Researcher: The target is a STAS domain-containing protein, with this sequence: MSTGKIQFAEQNGSFVLKFVGEVRLTLCSALDSTIEKIFAALNFSAIIIDLTETQSIDSTTLGLLAKLSILSRQKIGLLPTLVTTNPDITRLLQSMGFDQVFNIVDRPIPCPECLSDLPPQDQSEDVVRDKVLEAHRILMGLNESNREAFHDLVSALERH

The starting minibinder is: MTKEEKKKELEKLMSEFEEKMKENPDPKLLKAFYTVQMLKDLMEKFGFEPNEGLINYVRSLLR

Modelled complex:
């Protein structure tokens, strides 16, 4: 019974996003708002994605994490660090091409004491559908395998 | 298909993907599983109703 949650902290010019349990689509607006907040900040030097307590994570959330990496490269010129110790999560990330967009580390990092939960939020169908589309378009741009995997899904959602 | 029939079909497909992944883990099956899971969440949590073409597409990912 792992309810998914996303935790956030800012410490010493670093931002940490920690994903716990079964992270599902219901958190996509809270995550996307946090990404916007990070890149509206005037000064920061690192972004860390902590997946060491993640049991599962869906493709929409992965696409938003890829969006975060693209923005990080544009704003600070560096790849964010992604921490995972679960081989199933590592396999999922590699299958999606995440080795191109994150510096993936398989050792635990010290967890900031100041992590706060992002609350899940009710969202309209249209808002969530748009975030699903954006996320999968980003995944499709990472490599040909993703493009083949998600092209028909994206086309069907656009026409829906 | 009715909305309830579509929901049952997606649940069936998720179970089939889980069984196949236990036997032979495969990145394509993993991507297909997450596609089905996402559609099920859209239906249950946000009221999205996939058309039969989208259901058929997802089914084809198993076979």

Modeller: All structures and mutation effects discussed here are inferred from computer predictions, not measured.

Researcher: What does Asp41Asn/Leu42Ile, in the binder's second helix, do?

Modeller: It is expected to hurt. In the starting design, Asp41 forms a salt bridge with target Arg24, and both residues rest against target Leu25. The mutant has no reliable pose. Losing the charge could matter, as could placing a beta-branched side chain in a helix, but the two effects can't be separated.

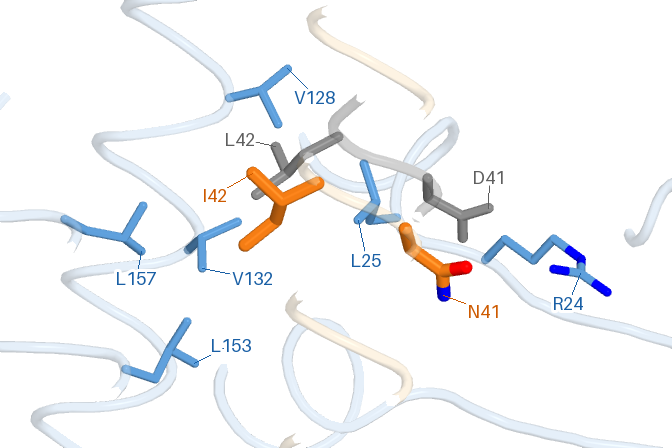
Asp41Asn/Leu42Ile near target Arg24 and Leu25, with old side chains gray, new ones orange and target residues blue. Only one of the repeated predictions is pictured each time, with dashes for its possible hydrogen bonds; the description keeps to bonds found in a majority of the models.

Researcher: And Pro27Asp, at the start of that helix?

Modeller: Predicted affinity is lower. Pro27 lies against target Ser95, whereas the mutant can't be placed with confidence. Proline's rigid ring may help set up the helix.

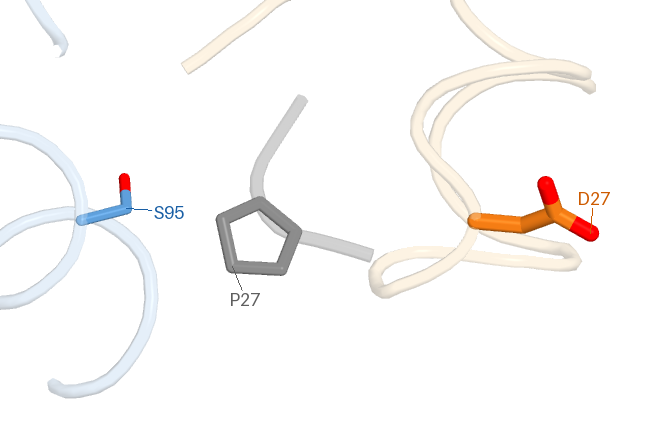
Pro27Asp overlaid on the earlier pose, beside target Ser95.

Researcher: What about Tyr34Met, further along the helix?

Modeller: It is predicted to boost binding greatly, and becomes the parent sequence. Tyrosine touches target Asp58 and Leu92; methionine keeps both and also reaches Ser59 and Met96. A flexible, nonpolar chain probably fits this partly hydrophobic site better than a rigid ring. Binder Met38 also picks up target Leu25.

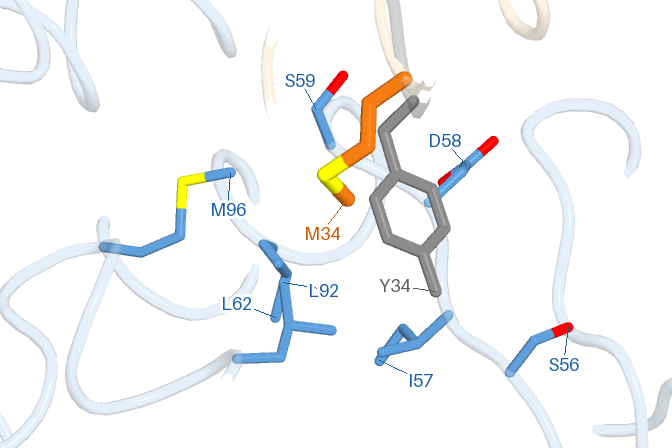
Tyr34Met among target Asp58, Ser59, Leu92 and Met96.

Researcher: How does Lys12Arg/Ala32Lys fare?

Modeller: It outperforms in silico, so both mutations join the parent sequence. Position 12, in the first helix, has no steady target contact with either side chain. Ala32 has none either, but Lys32 forms a salt bridge with target Glu148 and touches Ala149. That charge pairing is attractive, though this mutant can't tell us which mutation is responsible.

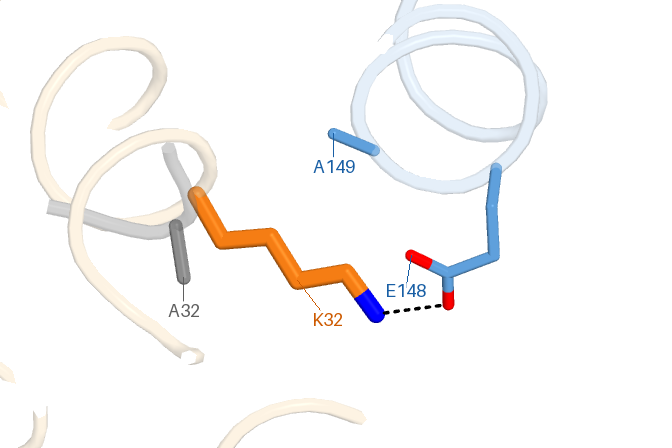
Ala32Lys beside target Glu148 and Ala149.

Researcher: What happens with Leu39Trp/Asp41Gln/Leu42Glu?

Modeller: This is expected to be a much weaker binder, and no dependable pose emerges. In the parent sequence, Leu39 meets target Leu153, Asp41 pairs with Arg24, and Leu42 lies against Leu25 and Val128. The mutant adds bulk, removes a salt-bridging charge and puts an acid on a greasy patch, any of which might be costly.

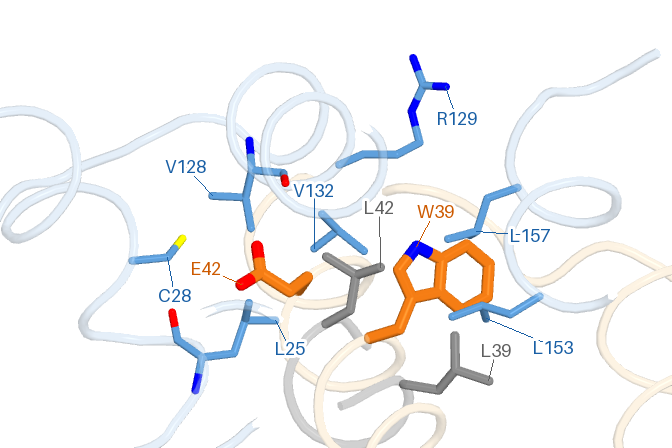
Leu39Trp and Leu42Glu overlaid on the earlier pose, near target Leu25, Val128 and Leu153.

Researcher: And Thr35Ala/Met38Leu/Phe46Ile, all in the second helix?

Modeller: The combination is expected to help, and all three carry forward. Ala35 keeps target Leu153 but leaves Phe150. Leu38 holds target Leu25 and Val132 without Leu153, and Ile46 retains Glu125 and Val128 while releasing Leu25 and Thr26. Since each touches less, the contacts don't explain the gain. Compact nonpolar side chains may let the helix settle more comfortably.

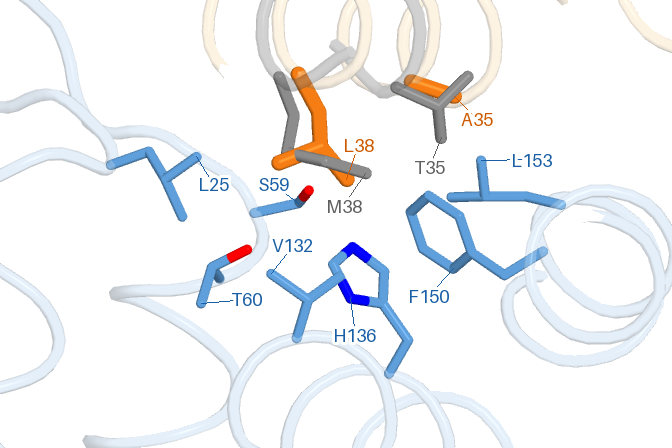
Thr35Ala and Met38Leu near target Leu25, Val132, Phe150 and Leu153.

Researcher: What if position 38 changes again, with Leu38Thr?

Modeller: Predicted affinity is about the same, and the parent sequence keeps leucine. Threonine gives up packing against target Leu25 and Val132 but hydrogen-bonds to Ser59, which may be a roughly even trade.

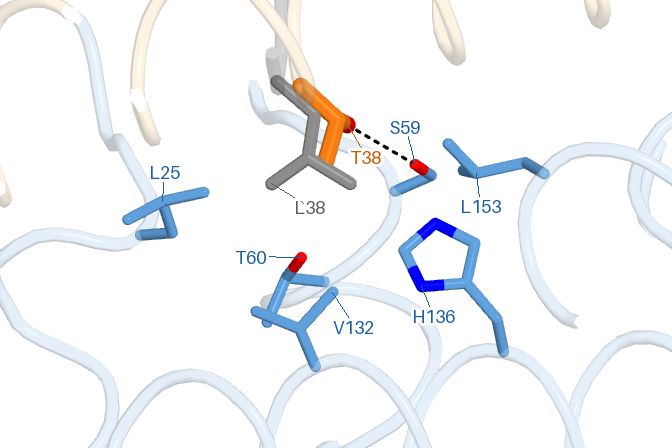
Leu38Thr among target Leu25, Ser59 and Val132.

Researcher: What does Pro27Asp/Phe48Met do?

Modeller: It underperforms badly in silico. Pro27 has no steady contact in the current parent sequence, while Asp27 touches target Ser95 and forms a salt bridge with Arg91. In the loop after the second helix, however, Met48 keeps only target His160, losing phenylalanine's contacts with Glu125 and Arg129. Binder Glu49 also loses its backbone hydrogen bond to that histidine.

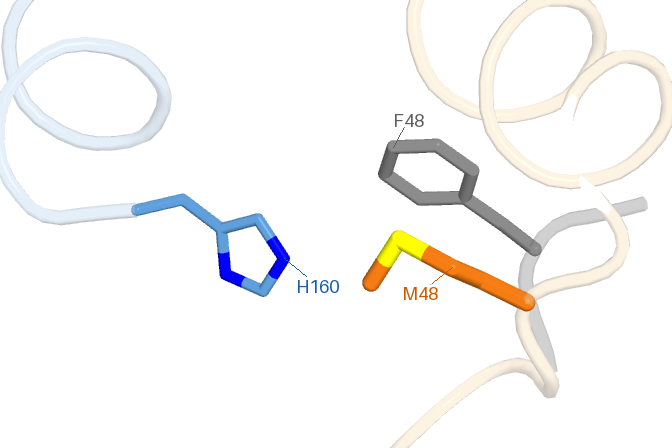
Phe48Met beside target His160, with the old binder overlaid on the new pose.

Researcher: How about Pro27Asp/Lys45Asp?

Modeller: The pair is predicted to diminish binding. Asp45 stays against target Thr26, as lysine does, and adds a salt bridge to Arg24. Position 27 makes no steady contact before or after. The contacts don't account for the decline, though Pro27Asp is also unfavorable alone.

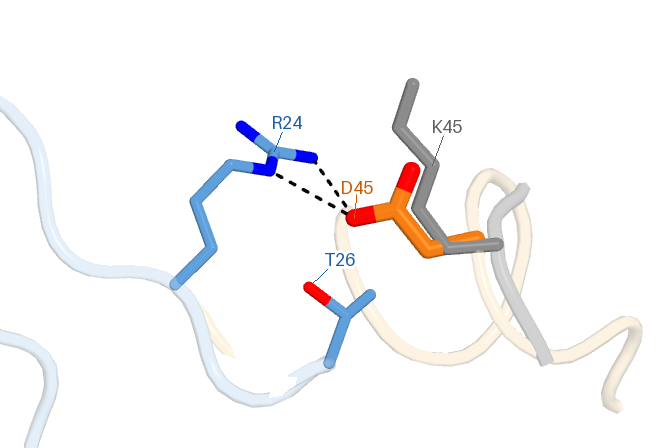
Lys45Asp near target Arg24 and Thr26.

Researcher: And Asp26Ser/Phe48Met, both in binder loops?

Modeller: Little change in binding is expected, so the parent sequence stands. Neither residue at binder position 26 engages the target steadily. Met48 keeps target Glu125 and His160 and exchanges Arg129 for Leu157. Methionine seems tolerable here, which casts suspicion on Asp27 in Pro27Asp/Phe48Met.

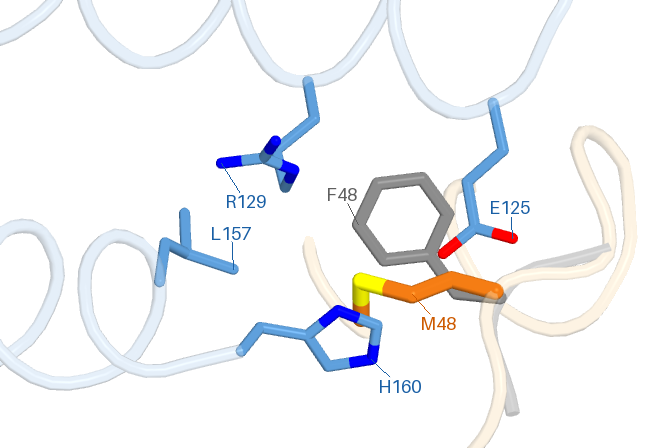
Phe48Met among target Glu125, Arg129, Leu157 and His160.

Researcher: What is the prediction for Lys31Ile/Gln37Phe/Leu42Phe?

Modeller: Predicted affinity is far lower, with no trustworthy pose. Lys31 normally packs against target Ser95, Met96, Ala149 and Phe150, and hydrogen-bonds to Ser145, Asn146 and the Ser95 backbone. Isoleucine's side chain can't make those bonds. The phenylalanines could contribute too, replacing Gln37, which grazes target Arg24, and Leu42, which rests on Leu25.

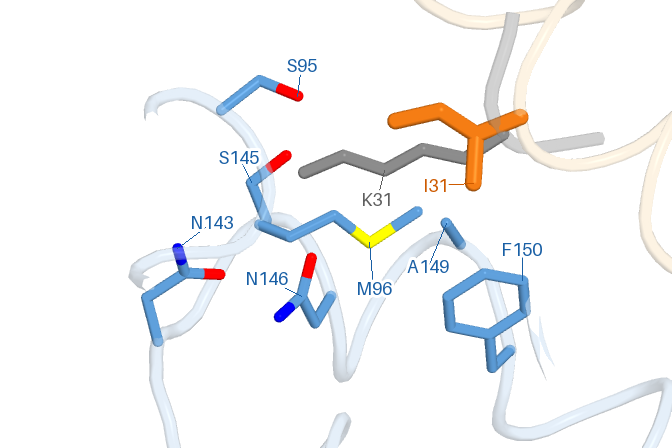
Lys31Ile overlaid on the earlier pose, near target Ser95, Ser145, Asn146 and Phe150.

Researcher: What about Ser15Lys, in the first helix?

Modeller: It performs about equally in silico and isn't retained. Neither side chain makes steady contact with the target, consistent with a position away from the interface.

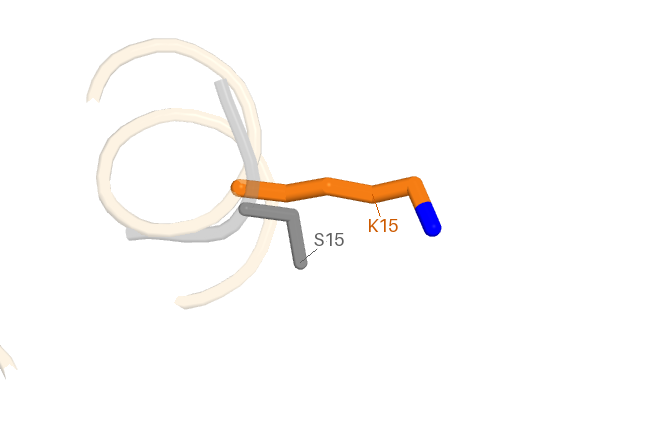
Ser15Lys, with no target residue close enough to be drawn.

Researcher: How does Met34Tyr/Phe48His compare?

Modeller: It is expected to hurt severely, and its placement is uncertain. It removes methionine from target Asp58, Ser59, Leu92 and Met96, and puts a more polar ring where Phe48 meets Glu125, Arg129 and His160. The result agrees with the earlier preference for Met34, although His48 may share the blame.

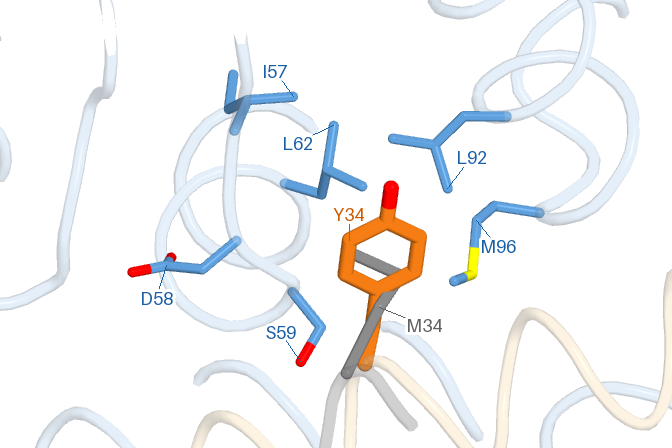
Met34Tyr among target Asp58, Ser59, Leu92 and Met96.

Researcher: And the neighboring pair Asp26Ser/Pro27Asp?

Modeller: A much weaker binder is expected. Binder position 26 stays out of contact, and Asp27 again reaches target Arg91 and Ser95. Meanwhile, Lys31 loses target Phe150 and Phe48 shifts from Arg129 to Leu157. Every mutant containing Asp27 falls behind, with or without that salt bridge, suggesting that proline matters for the binder's shape.

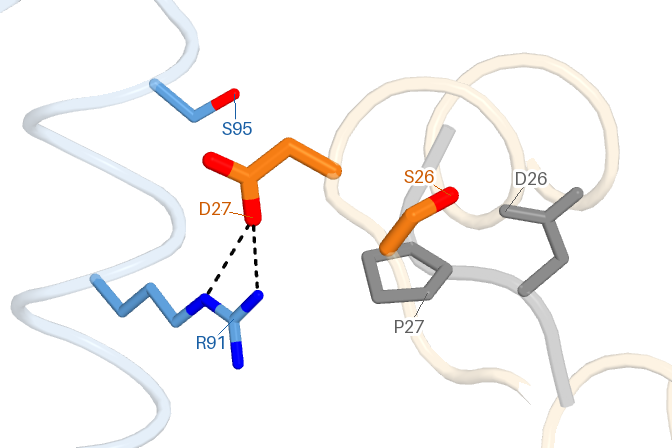
Asp26Ser/Pro27Asp near target Arg91 and Ser95.

Researcher: What comes of Lys31His/Leu39Tyr/Leu42Arg?

Modeller: These mutations are predicted to diminish binding sharply, leaving no convincing pose. Histidine may be too short for lysine's hydrogen bonds to target Ser95, Ser145 and Asn146. Tyrosine and arginine also bring bulk and polarity where the leucines meet target Leu153 and Leu25. No single cause is isolated.

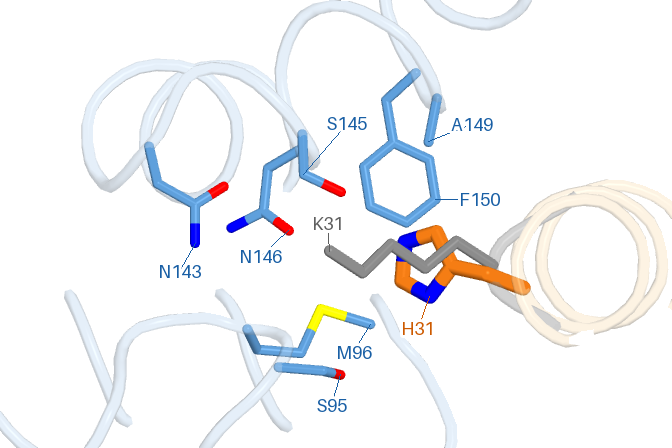
Lys31His overlaid on the earlier pose, near target Ser95, Ser145 and Asn146.

Researcher: What about Lys31Ala/Met34Glu/Leu54Lys?

Modeller: It strongly underperforms in silico. Ala31 keeps only target Phe150, with none of lysine's hydrogen bonds. Glu34 loses target Asp58 and Ser59 and sets a charge against nonpolar Leu92 and Met96. In the third helix, Lys54 gives up leucine's contact with target His160 and merely brushes Ala156 and Leu157. Each change plausibly contributes.

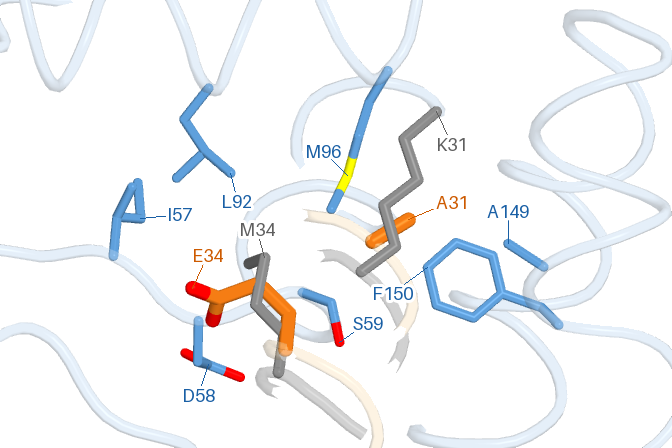
Lys31Ala and Met34Glu near target Asp58, Leu92, Met96 and Phe150.

Researcher: What does the reversion Arg12Lys do?

Modeller: Predicted affinity is much lower, although neither residue steadily touches the target. Elsewhere, Leu38 and Leu42 lose target Leu25 and Leu39 loses Leu153, while Pro27 gains Ser95 and Leu30 gains Leu92. Arginine may support the binder's fold or orientation indirectly, but the contacts don't show how. Its value here also cautions against crediting Lys32 alone for the earlier gain.

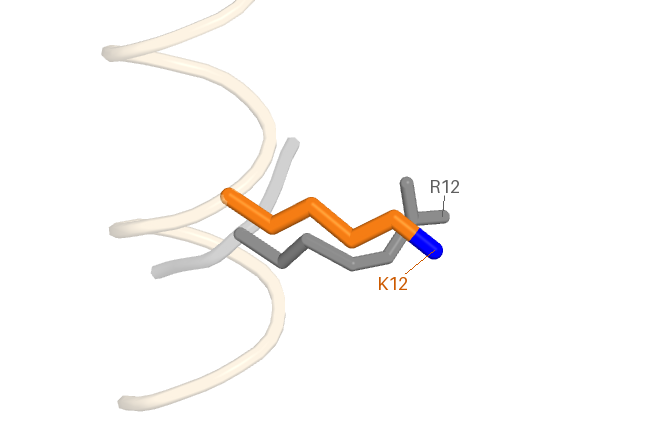
Arg12Lys with the old binder overlaid on the new pose and no target residue close enough to be drawn.

Researcher: And Leu30Lys, early in the second helix?

Modeller: It is expected to hurt considerably. Both side chains only skim target Leu92, so the local contact explains little. Farther away, Phe48 trades target Glu125 and Arg129 for Leu157, and Glu49 loses its backbone bond to His160. Leucine may help hold the binder's helices in position.

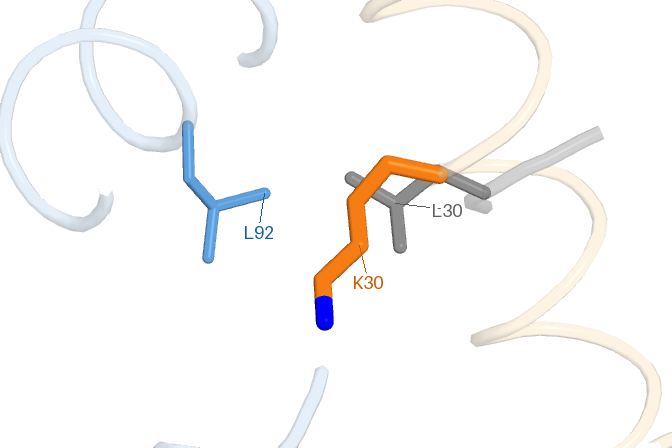
Leu30Lys beside target Leu92.

Researcher: How does Lys32Ile/Gln37His/Leu39Tyr fare?

Modeller: It is expected to be a far weaker binder. Ile32 loses lysine's now faint contacts with target Glu148 and Ala149. His37 gains a hydrogen bond to target Arg24, and Tyr39 still meets Leu153, but Lys31 loses Phe150, Leu38 loses Val132 and Phe48 loses Glu125. The larger ring at 39 might displace the helix, though it never appears as a lone mutation.

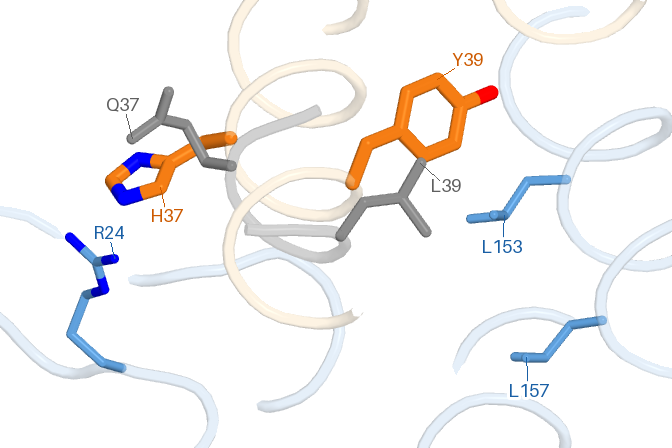
Gln37His and Leu39Tyr near target Arg24, Leu153 and Leu157.

Researcher: Which design comes out best overall?

Modeller: The one carrying Lys12Arg/Ala32Lys/Tyr34Met/Thr35Ala/Met38Leu/Phe46Ile, with a confidently modelled interface and far higher predicted affinity than the start. Its sequence is: MTKEEKKKELERLMSEFEEKMKENPDPKLLKKFMAVQLLKDLMEKIGFEPNEGLINYVRSLLR

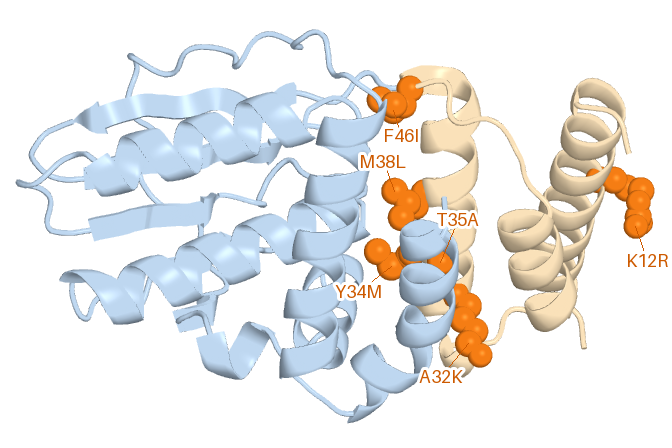
The final complex, with the target pale blue, the binder pale orange and side chains that differ from the start as orange spheres.

Researcher: What does this target want from a binder?

Modeller: The predictions favor a helix with moderately sized nonpolar side chains and a few well-placed polar ones. The clearest preference is flexible Met34 against target Leu92 and Met96. Ala35 and Leu39 cover target Leu153, Leu38 and Leu42 cover Leu25, and Ile46 meets Val128, with threonine also tolerated at 38.

Long, charged Lys31 bonds to target Ser95, Ser145 and Asn146, and acidic Asp41 pairs with Arg24. Both look worth keeping, though neither is changed alone. Beyond the helix, phenylalanine or perhaps methionine at 48 joins Leu54 and the Glu49 backbone at target His160, while Tyr57 lies along Asp152, Leu153 and Ala156.

The predictions also favor keeping Arg12, Pro27 and Leu30 despite their scant target contact. They argue against aspartate at 27, lysine at 12 or 30 and tyrosine at 34, and, on the evidence of combined mutations, against large rings or charges at 39 and 42. An added salt bridge or hydrogen bond is not enough to justify a mutation, especially if the surrounding packing suffers.